# Editing an antibody Fv against a Paenibacillus bacteriocin immunity protein

The starting design is an antibody Fv modelled against the helices and loops of a bacteriocin immunity protein from Paenibacillus.

Target: MENNELIAKLKSVCKELILQLRGNKGENRNALIDRKLISDLHLYIDLYKHSIRDDNMVSKEIVGILLYTCSRFYIQSKYSKNSDDLLKEFDRLNGKLLGIFVLKDM

Starting design: VH: QVQLVQSGAEVKKPGASVKVSCKGSGYTLTYETVHWVRQAPGQRLEWIGEIIVRSRLARYNQKFKGRVTLTVDISASTAYMELSSLRSEDTAVYYCARVNSLLPENEIWGQGTLVTVSS VL: DVVMTQSPLSLPVTPGEPASISCRSSQSLDHPFLGTLLNWYLQKPGQSPQLLIYGASKRASGVPDRFSGSGSGTDFTLKISRVEAEDVGVYYCMQGLHLPFTFGQGTKVEIK

Folding the sequences together gives this model.
């Protein structure tokens, strides 16, 4: 997959997850957890991490959308009956993001 | 061009259920969502819910809590909306709409299905 | 629920003249990553709704450039630069940011 195509897919998955994780404030219901889409996100993050493994600079746009998407799992967990599932996905994603921005990975 | 074709008009008694179909082509595309919207006589459009085609996950306007079920048959390129415990207030034209988040400019609607609930 | 308020509710027009429809939301429709989630629809007599404008200002496929949308936050406008007979119908704004998605009351545009 070409780098430009990878970045586009990563952004699109993030935007779709952001749309799906919207909840009505004050309503007590299960949030959507699209595990197929989350699997795509993790795949594209792994590919992105590899593509920048020798870089010392990252796009503000990519960092912004990844951090925002990750935070949406945590924020939504405060308002949803399936809080535990959302927190598990938050923990997995947060851990992966730390692997991108804190340590270079060979 | 993708076309959405809905099932025909229905007349139901209070307490019954109705299942409206919405057939198109290409429903198997990634990022496809089918929305359901209704319009009671003289009223504004009202969002019922949506179903994500790939994952078959649905969510609903809480106004319809427990009475609406959205499903999709990907092999038949058909989405379904079932509304149970019908009331006279449910008399409306029911629409489906296909939205692709990668191609928001190409939103496609069905022709509408009149559901009449009368005692 | 986010309340969408349209003005005017009835808009008689003469063909060839401009028309303008206002829509106001009870909450901001701006999102830092999703953009502004305000759509405009036209429902012609006897037809289903059709998308005219998405993202507050972007025309849907096949929509003539006499239709334009503008606005952000809570205040939005749809303009038709030169109304044609085929433009009659009811126009709706819709917000797609907050659940449930909600529509305005509609603005009936008709030839006087």
């Amino acid at each position: 997959m070409e780098n430009n195509e990878l970045i586009a897919k990563l952004k699109s998955v993030c935007k779709e997850l952001i749309l799906q994780l919207r909840g009505n404030k004050g309503e007590n219901r299960n949030a959507l957890i699209d595990r197929k889409l989350i699997s795509d996100l993790h795949l594209y993050i792994d590919l992105y991490k590899h593509s920048i493994r020798d870089d010392n600079m990252v796009s503000k746009e990519i960092v912004g959308i990844l951090l925002y998407t990750c935070s949406r799992f945590y924020i939504q967990s405060k308002y949803s009956k399936n809080s535990d599932d959302l927190l598990k996905e938050f923990d997995r994603l947060n851990g992966k993001l730390l692997g991108i921005f804190v340590l270079k990975d060979m | 061009q993708v076309q959405l074709v809905q099932s025909g008009a229905e007349v139901k008694k209070p307490g019954a259920s109705v299942k409206v179909s919405c057939k198109g082509s290409g429903y198997t595309l990634t990022y496809e969502t089918v929305h359901w919207v209704r319009q009671a006589p003289g009223q504004r459009l009202e969002w019922i819910g949506e179903i994500i085609v790939r994952s078959r996950l649905a969510r609903y306007n809480q106004k319809f809590k427990g009475r609406v079920t959205l499903t999709v048959d990907i092999s038949a390129s058909t989405a379904y909306m079932e509304l149970s415990s019908l009331r006279s207030e449910d008399t409306a034209v029911y629409y489906c709409a296909r939205v692709n988040s990668l191609l928001p400019e190409n939103e496609i609607w069905g022709q509408g299905t009149l559901v009449t609930v009368s005692s | 629920d986010v309340v969408m308020t349209q003005s005017p509710l009835s808009l008689p027009v003469t063909p060839g003249e401009p028309a303008s429809i206002s829509c106001r939301s009870s909450q901001s429709l701006d999102h830092p990553f999703l953009g502004t989630l305000l759509n405009w629809y036209l429902q012609k007599p006897g037809q289903s709704p059709q998308l005219l404008i998405y993202g507050a200002s972007k025309r849907a496929s096949g929509v003539p450039d006499r239709f334009s949308g503008s606005g952000s936050g809570t205040d939005f406008t749809l303009k038709i630069s030169r109304v044609e007979a085929e433009d009659v119908g009811v126009y709706y704004c819709m917000q797609g940011l907050h659940l449930p998605f909600t529509f305005g009351q509609g603005t009936k545009v008709e030839i006087k």

Every structure and binding outcome here is computed, and none is measured. Binder residues carry HC (heavy chain) or LC (light chain), numbered sequentially along each chain. Unprefixed residues belong to the target.

HC Y31 rests against E16 and L37, and HC S101 hydrogen-bonds to E16. In CDR-H2, HC R54 forms a salt bridge with D40, while HC R59 hydrogen-bonds to the backbone of L19, Q20 and R22. In CDR-L1, LC H31 and LC F33 meet Y68, and LC L34 lies against K15, I18 and L19. CDR-L3 gathers around R22.

Each mutant is built on the baseline, the best design so far, and compared with it.

## HC A58→S

Let's talk about HC A58→S. It makes no clear difference to predicted binding. Both alanine and serine only graze L32 from CDR-H2, so the added hydroxyl finds no partner on the target. The backbone hydrogen bond from HC Y60 to R29 disappears at no evident cost. The baseline stays.

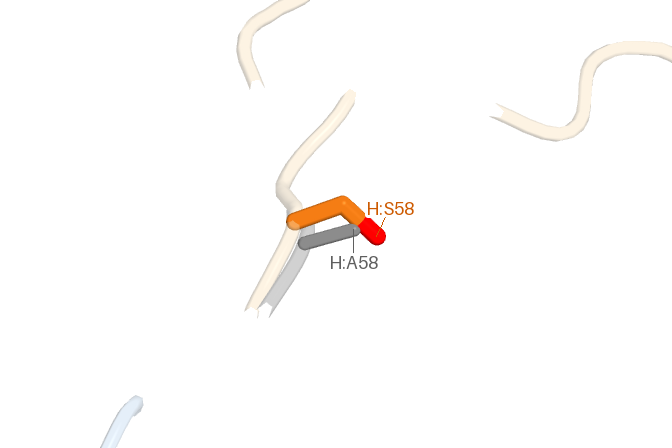
HC A58→S, with the old side chain gray and the new one orange; target residues, blue in close-ups, are too distant to appear here. The close-ups each come from a single predicted structure, whose polar contacts are dashed; the text counts only contacts that most of the models share.

## HC S101→T

For HC S101→T, the computed binding call is essentially unchanged from the baseline. Threonine keeps a hydroxyl at this CDR-H3 position and, with it, the hydrogen bond to E16. The bond from HC Y60 to R29 drops out again. Serine is retained.

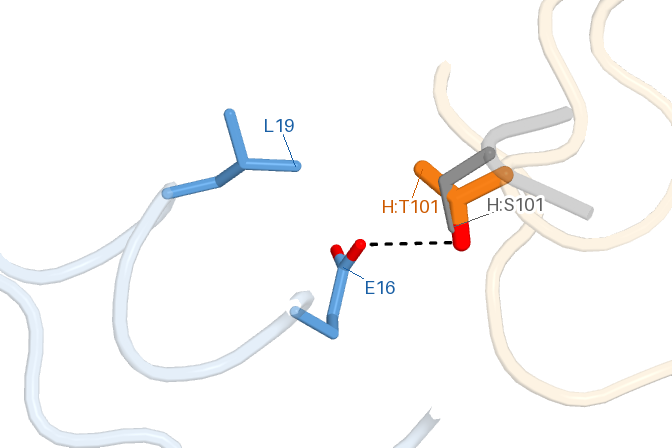
HC S101→T beside target E16 and L19.

## LC L34→R

LC L34→R versus the baseline in predicted binding: a large advantage to the baseline. Leucine in CDR-L1 sits against K15, I18 and L19, whereas the arginine mutant cannot be placed reliably, so its contacts are unknown. A positive charge plausibly suits this largely nonpolar patch poorly, especially beside a lysine. The edit is dropped.

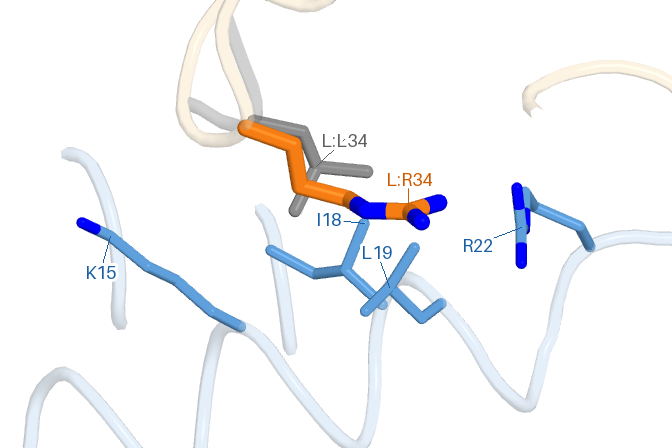
LC L34→R laid onto the earlier design's pose, with target K15, I18, L19 and R22.

## HC T33→Y

Relative to the baseline, HC T33→Y is predicted to favor complex formation. Threonine in CDR-H1 hardly reaches E16, while tyrosine lies against it and hydrogen-bonds to it. The longer side chain probably spans a gap, supplying both ring surface and a donor suited to glutamate. The edit enters the baseline.

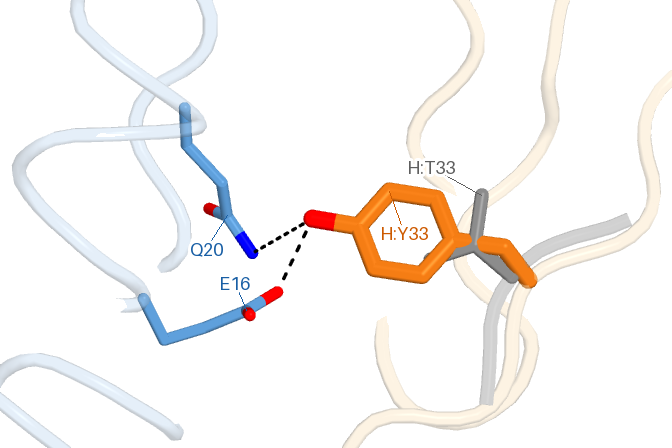
HC T33→Y with target E16 and Q20.

## HC R59→I

Let's talk about HC R59→I. It hurts predicted binding. In this baseline, the CDR-H2 arginine hydrogen-bonds to the backbone of L19 and Q20 and leans on Q20 and L32. Isoleucine keeps only the L32 contact. Its side chain cannot donate hydrogen bonds, and the lost contacts apparently outweigh any relief from removing a positive charge near R22. Arginine stays.

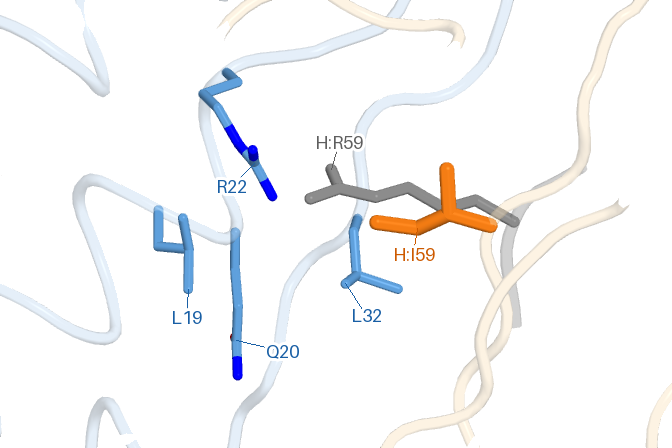
HC R59→I among target L19, Q20, R22 and L32.

## HC S101→T alongside HC Y33

With HC Y33 now also engaging E16, the computed binding call for HC S101→T is again about level with the baseline. Either hydroxyl bonds to E16, and the extra methyl adds no contact. Framework residue HC Q62 loses touch with E27. The edit is not kept.

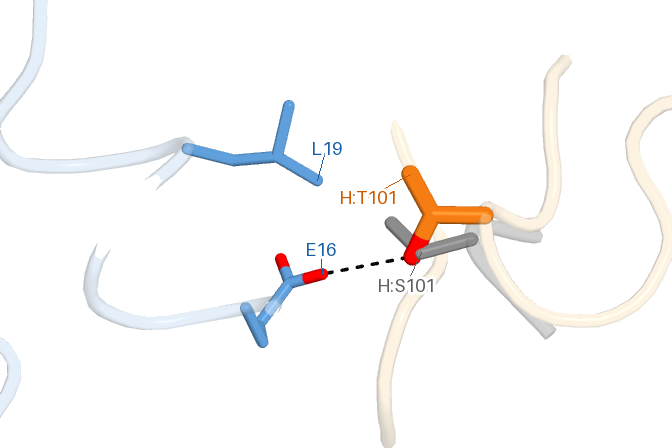
HC S101→T with target E16 and L19.

## LC L34→F

LC L34→F versus the baseline in modelled binding: advantage to the baseline. Phenylalanine meets K15, I18 and L19 just as leucine does. However, hydrogen bonds from LC H31 to Y68 and from the LC L97 backbone to R22 vanish, as does the contact of HC Q62 with E27. The bulkier ring may displace nearby loops, suggesting that shape matters here along with nonpolar character. Leucine stays.

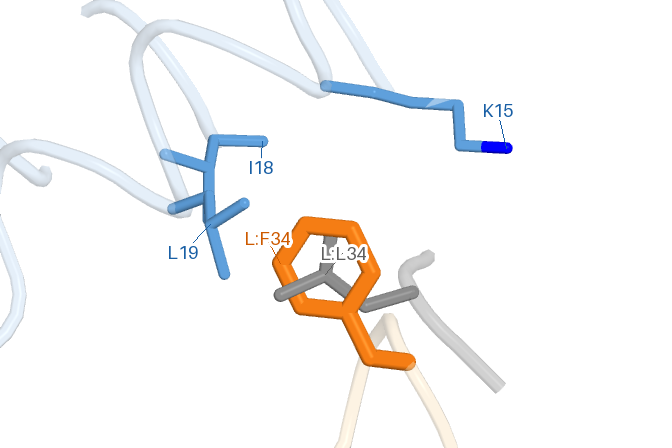
LC L34→F against target K15, I18 and L19.

## HC L102→I

Relative to the baseline, HC L102→I seems to leave predicted complex formation unaffected. Both isomers only brush S12 from CDR-H3, so moving the branch point probably changes little of the surface the target meets. The baseline stands.

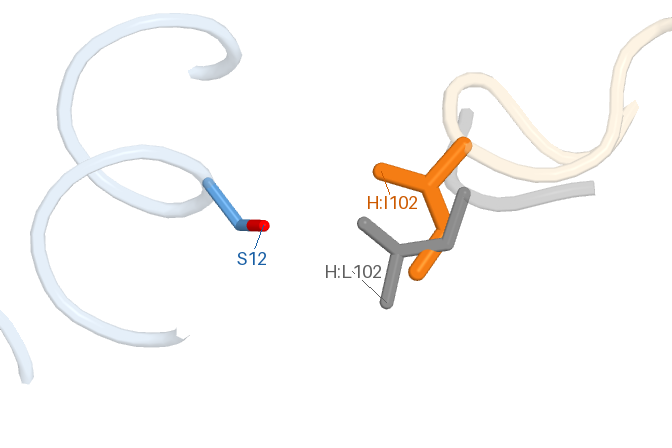
HC L102→I near target S12.

## LC L97→W

Let's talk about LC L97→W. It leaves predicted binding about the same. The backbone hydrogen bond from this CDR-L3 position to R22 persists, tryptophan adds packing against I18 and R22, and LC H31 also reaches I18. The contacts do not explain why these additions bring no clear gain. The edit is set aside.

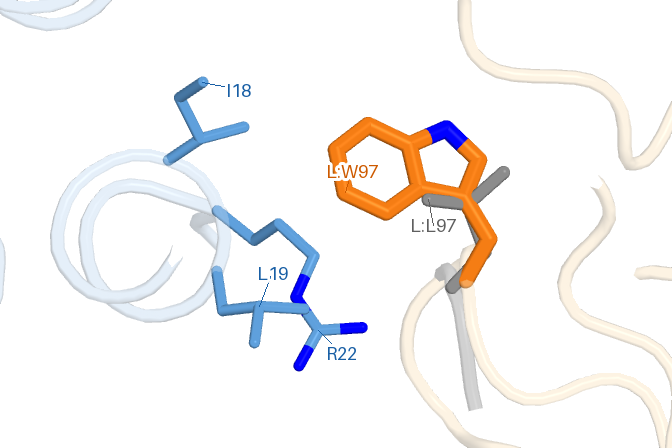
LC L97→W with target I18, L19 and R22.

## LC F101→Q

For LC F101→Q, the computed binding call is improved over the baseline. Phenylalanine in CDR-L3 presses against R22, while glutamine only skims it, and HC R59 loses its bond to the L19 backbone. These losses do not account for the gain. One possibility is that a smaller, polar side chain leaves the charged R22 better accommodated. The edit joins HC T33→Y in the baseline.

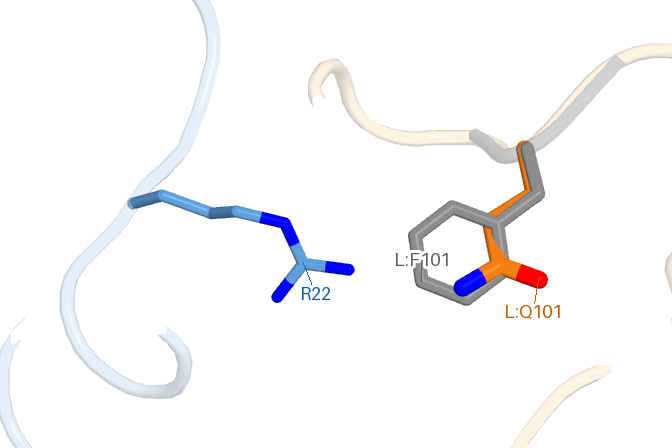
LC F101→Q beside target R22.

## HC Y31→D

HC Y31→D versus the baseline in predicted binding: advantage to the baseline. Tyrosine in CDR-H1 covers S12, E16 and L37, but aspartate holds no consistent contact. HC R54 trades its bonds to K36 and D40 for salt bridges with E16 and D34 and contact with L37, while LC F33 parts from I18. Losing the ring's surface and introducing an acid near E16 may both contribute. Tyrosine stays.

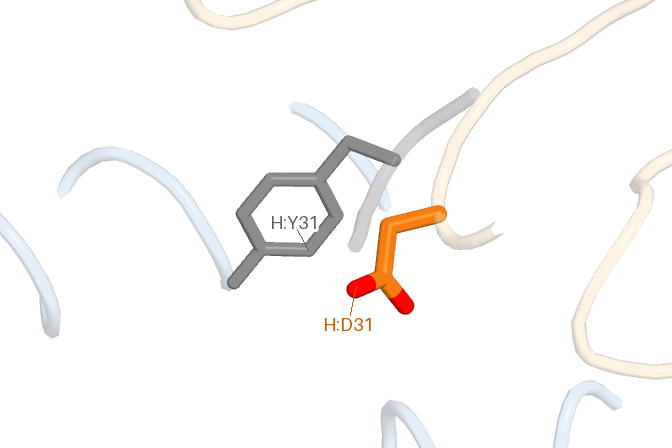
HC Y31→D, with the old binder laid onto the new pose and no target residue near enough to draw.

## LC G96→S

Relative to the baseline, LC G96→S appears to have little effect on modelled complex formation. This CDR-L3 position bonds to R22 through its backbone, which serine does as well as glycine. The small side chain seems tolerated but is not carried forward.

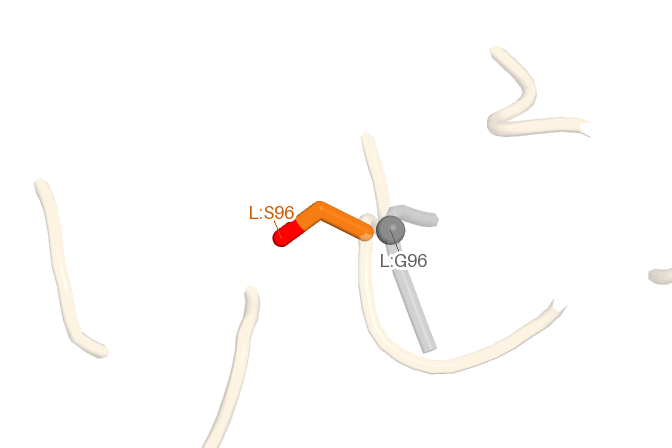
LC G96→S, with no target residue close enough to show.

## LC Q101→S

Let's talk about LC Q101→S. It doesn't appreciably change predicted binding. Glutamine's glancing contact with R22 gives way to no lasting contact, and HC Y33 loses a hydrogen bond it makes to Q20 in this baseline. Since serine does about as well, the earlier gain here probably comes from removing phenylalanine more than from anything specific to glutamine. The baseline keeps glutamine.

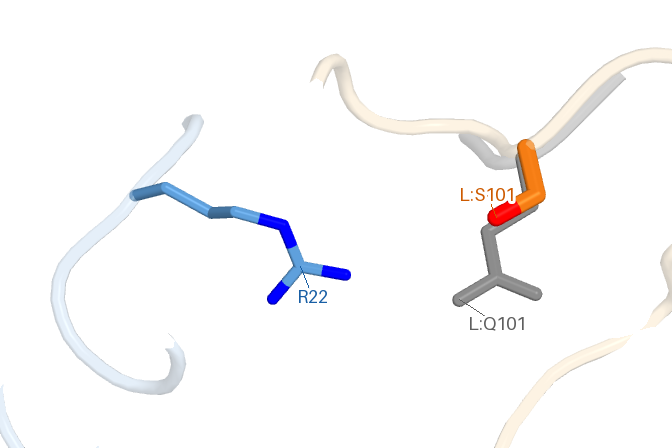
LC Q101→S near target R22.

## HC A58→T

For HC A58→T, the computed binding call is roughly unchanged from the baseline. Alanine now has no stable target contact, and threonine just reaches L32. The bond from HC Y33 to Q20 and the backbone bond from HC R54 to K36 disappear without a clear penalty. Like serine here, threonine seems to offer the target little, and alanine stays.

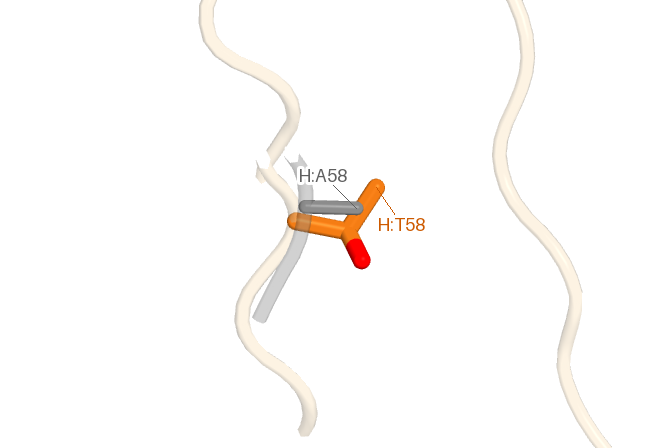
HC A58→T, with no target residue within drawing distance.

## HC S55→F

HC S55→F versus the baseline in predicted binding: a large advantage to the baseline. Serine in CDR-H2 lightly touches D34 and K36, whereas phenylalanine settles against L32 and D34. HC R54 gains a salt bridge with D34 but loses its backbone bond to K36, and HC R59 regains its bond to the L19 backbone. Q20 loses both its hydrogen bond with HC Y33 and its packing with HC I52. The ring may force the loop to sit differently, at a cost the new contacts do not repay. The edit is dropped.

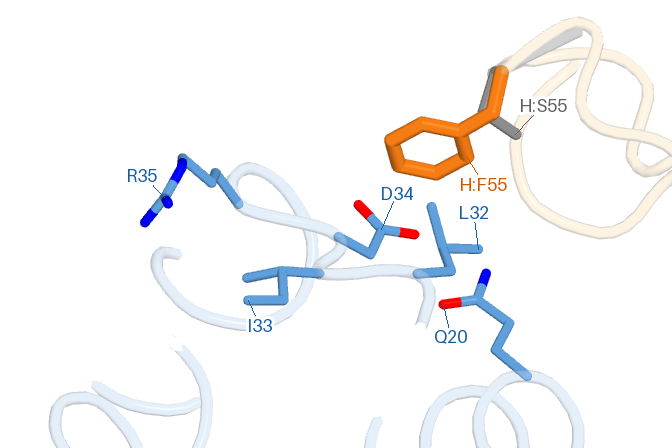
HC S55→F, with the old binder laid onto the new pose, among target Q20, L32, I33, D34 and R35.

## HC T33→Y + LC F101→Q

The best design overall carries HC T33→Y + LC F101→Q. Its predicted binding is far better than the starting design's, and its interface is modelled with confidence.

Final design: VH: QVQLVQSGAEVKKPGASVKVSCKGSGYTLTYEYVHWVRQAPGQRLEWIGEIIVRSRLARYNQKFKGRVTLTVDISASTAYMELSSLRSEDTAVYYCARVNSLLPENEIWGQGTLVTVSS VL: DVVMTQSPLSLPVTPGEPASISCRSSQSLDHPFLGTLLNWYLQKPGQSPQLLIYGASKRASGVPDRFSGSGSGTDFTLKISRVEAEDVGVYYCMQGLHLPQTFGQGTKVEIK

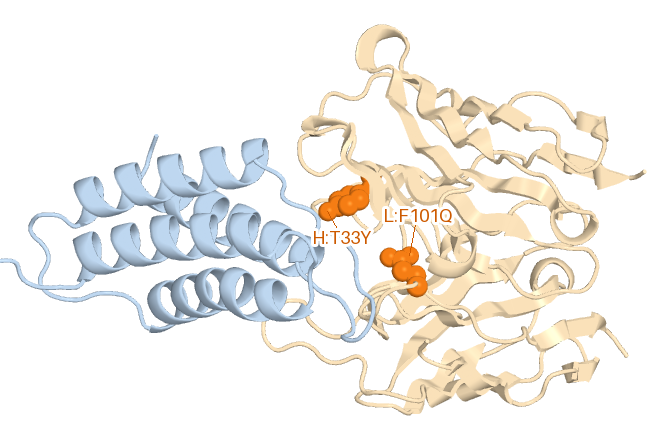
The final complex, with the target pale blue, the binder pale orange, and the side chains from HC T33→Y + LC F101→Q as orange spheres.

## What this target wants from a binder

The predictions favor tyrosines at HC 31 and HC 33 to cover E16, with a small hydroxyl side chain at HC 101 supplying another hydrogen bond. They favor arginine at HC 59, which reaches the backbone around Q20 despite the nearby R22, and leucine at LC 34 against K15, I18 and L19. Around R22, they favor CDR-L3 backbone hydrogen bonds with a modest polar residue at LC 101. The salt bridge from HC R54 to D40 and the rings of LC H31 and LC F33 on Y68 also carry the modelled interface, though no edit tests them.

The predictions disfavor arginine or phenylalanine at LC 34, aspartate at HC 31, isoleucine at HC 59, and phenylalanine at HC 55 or LC 101. Conservative swaps at the rim change little, and added bulk helps only at HC 33, where it also brings a hydrogen bond.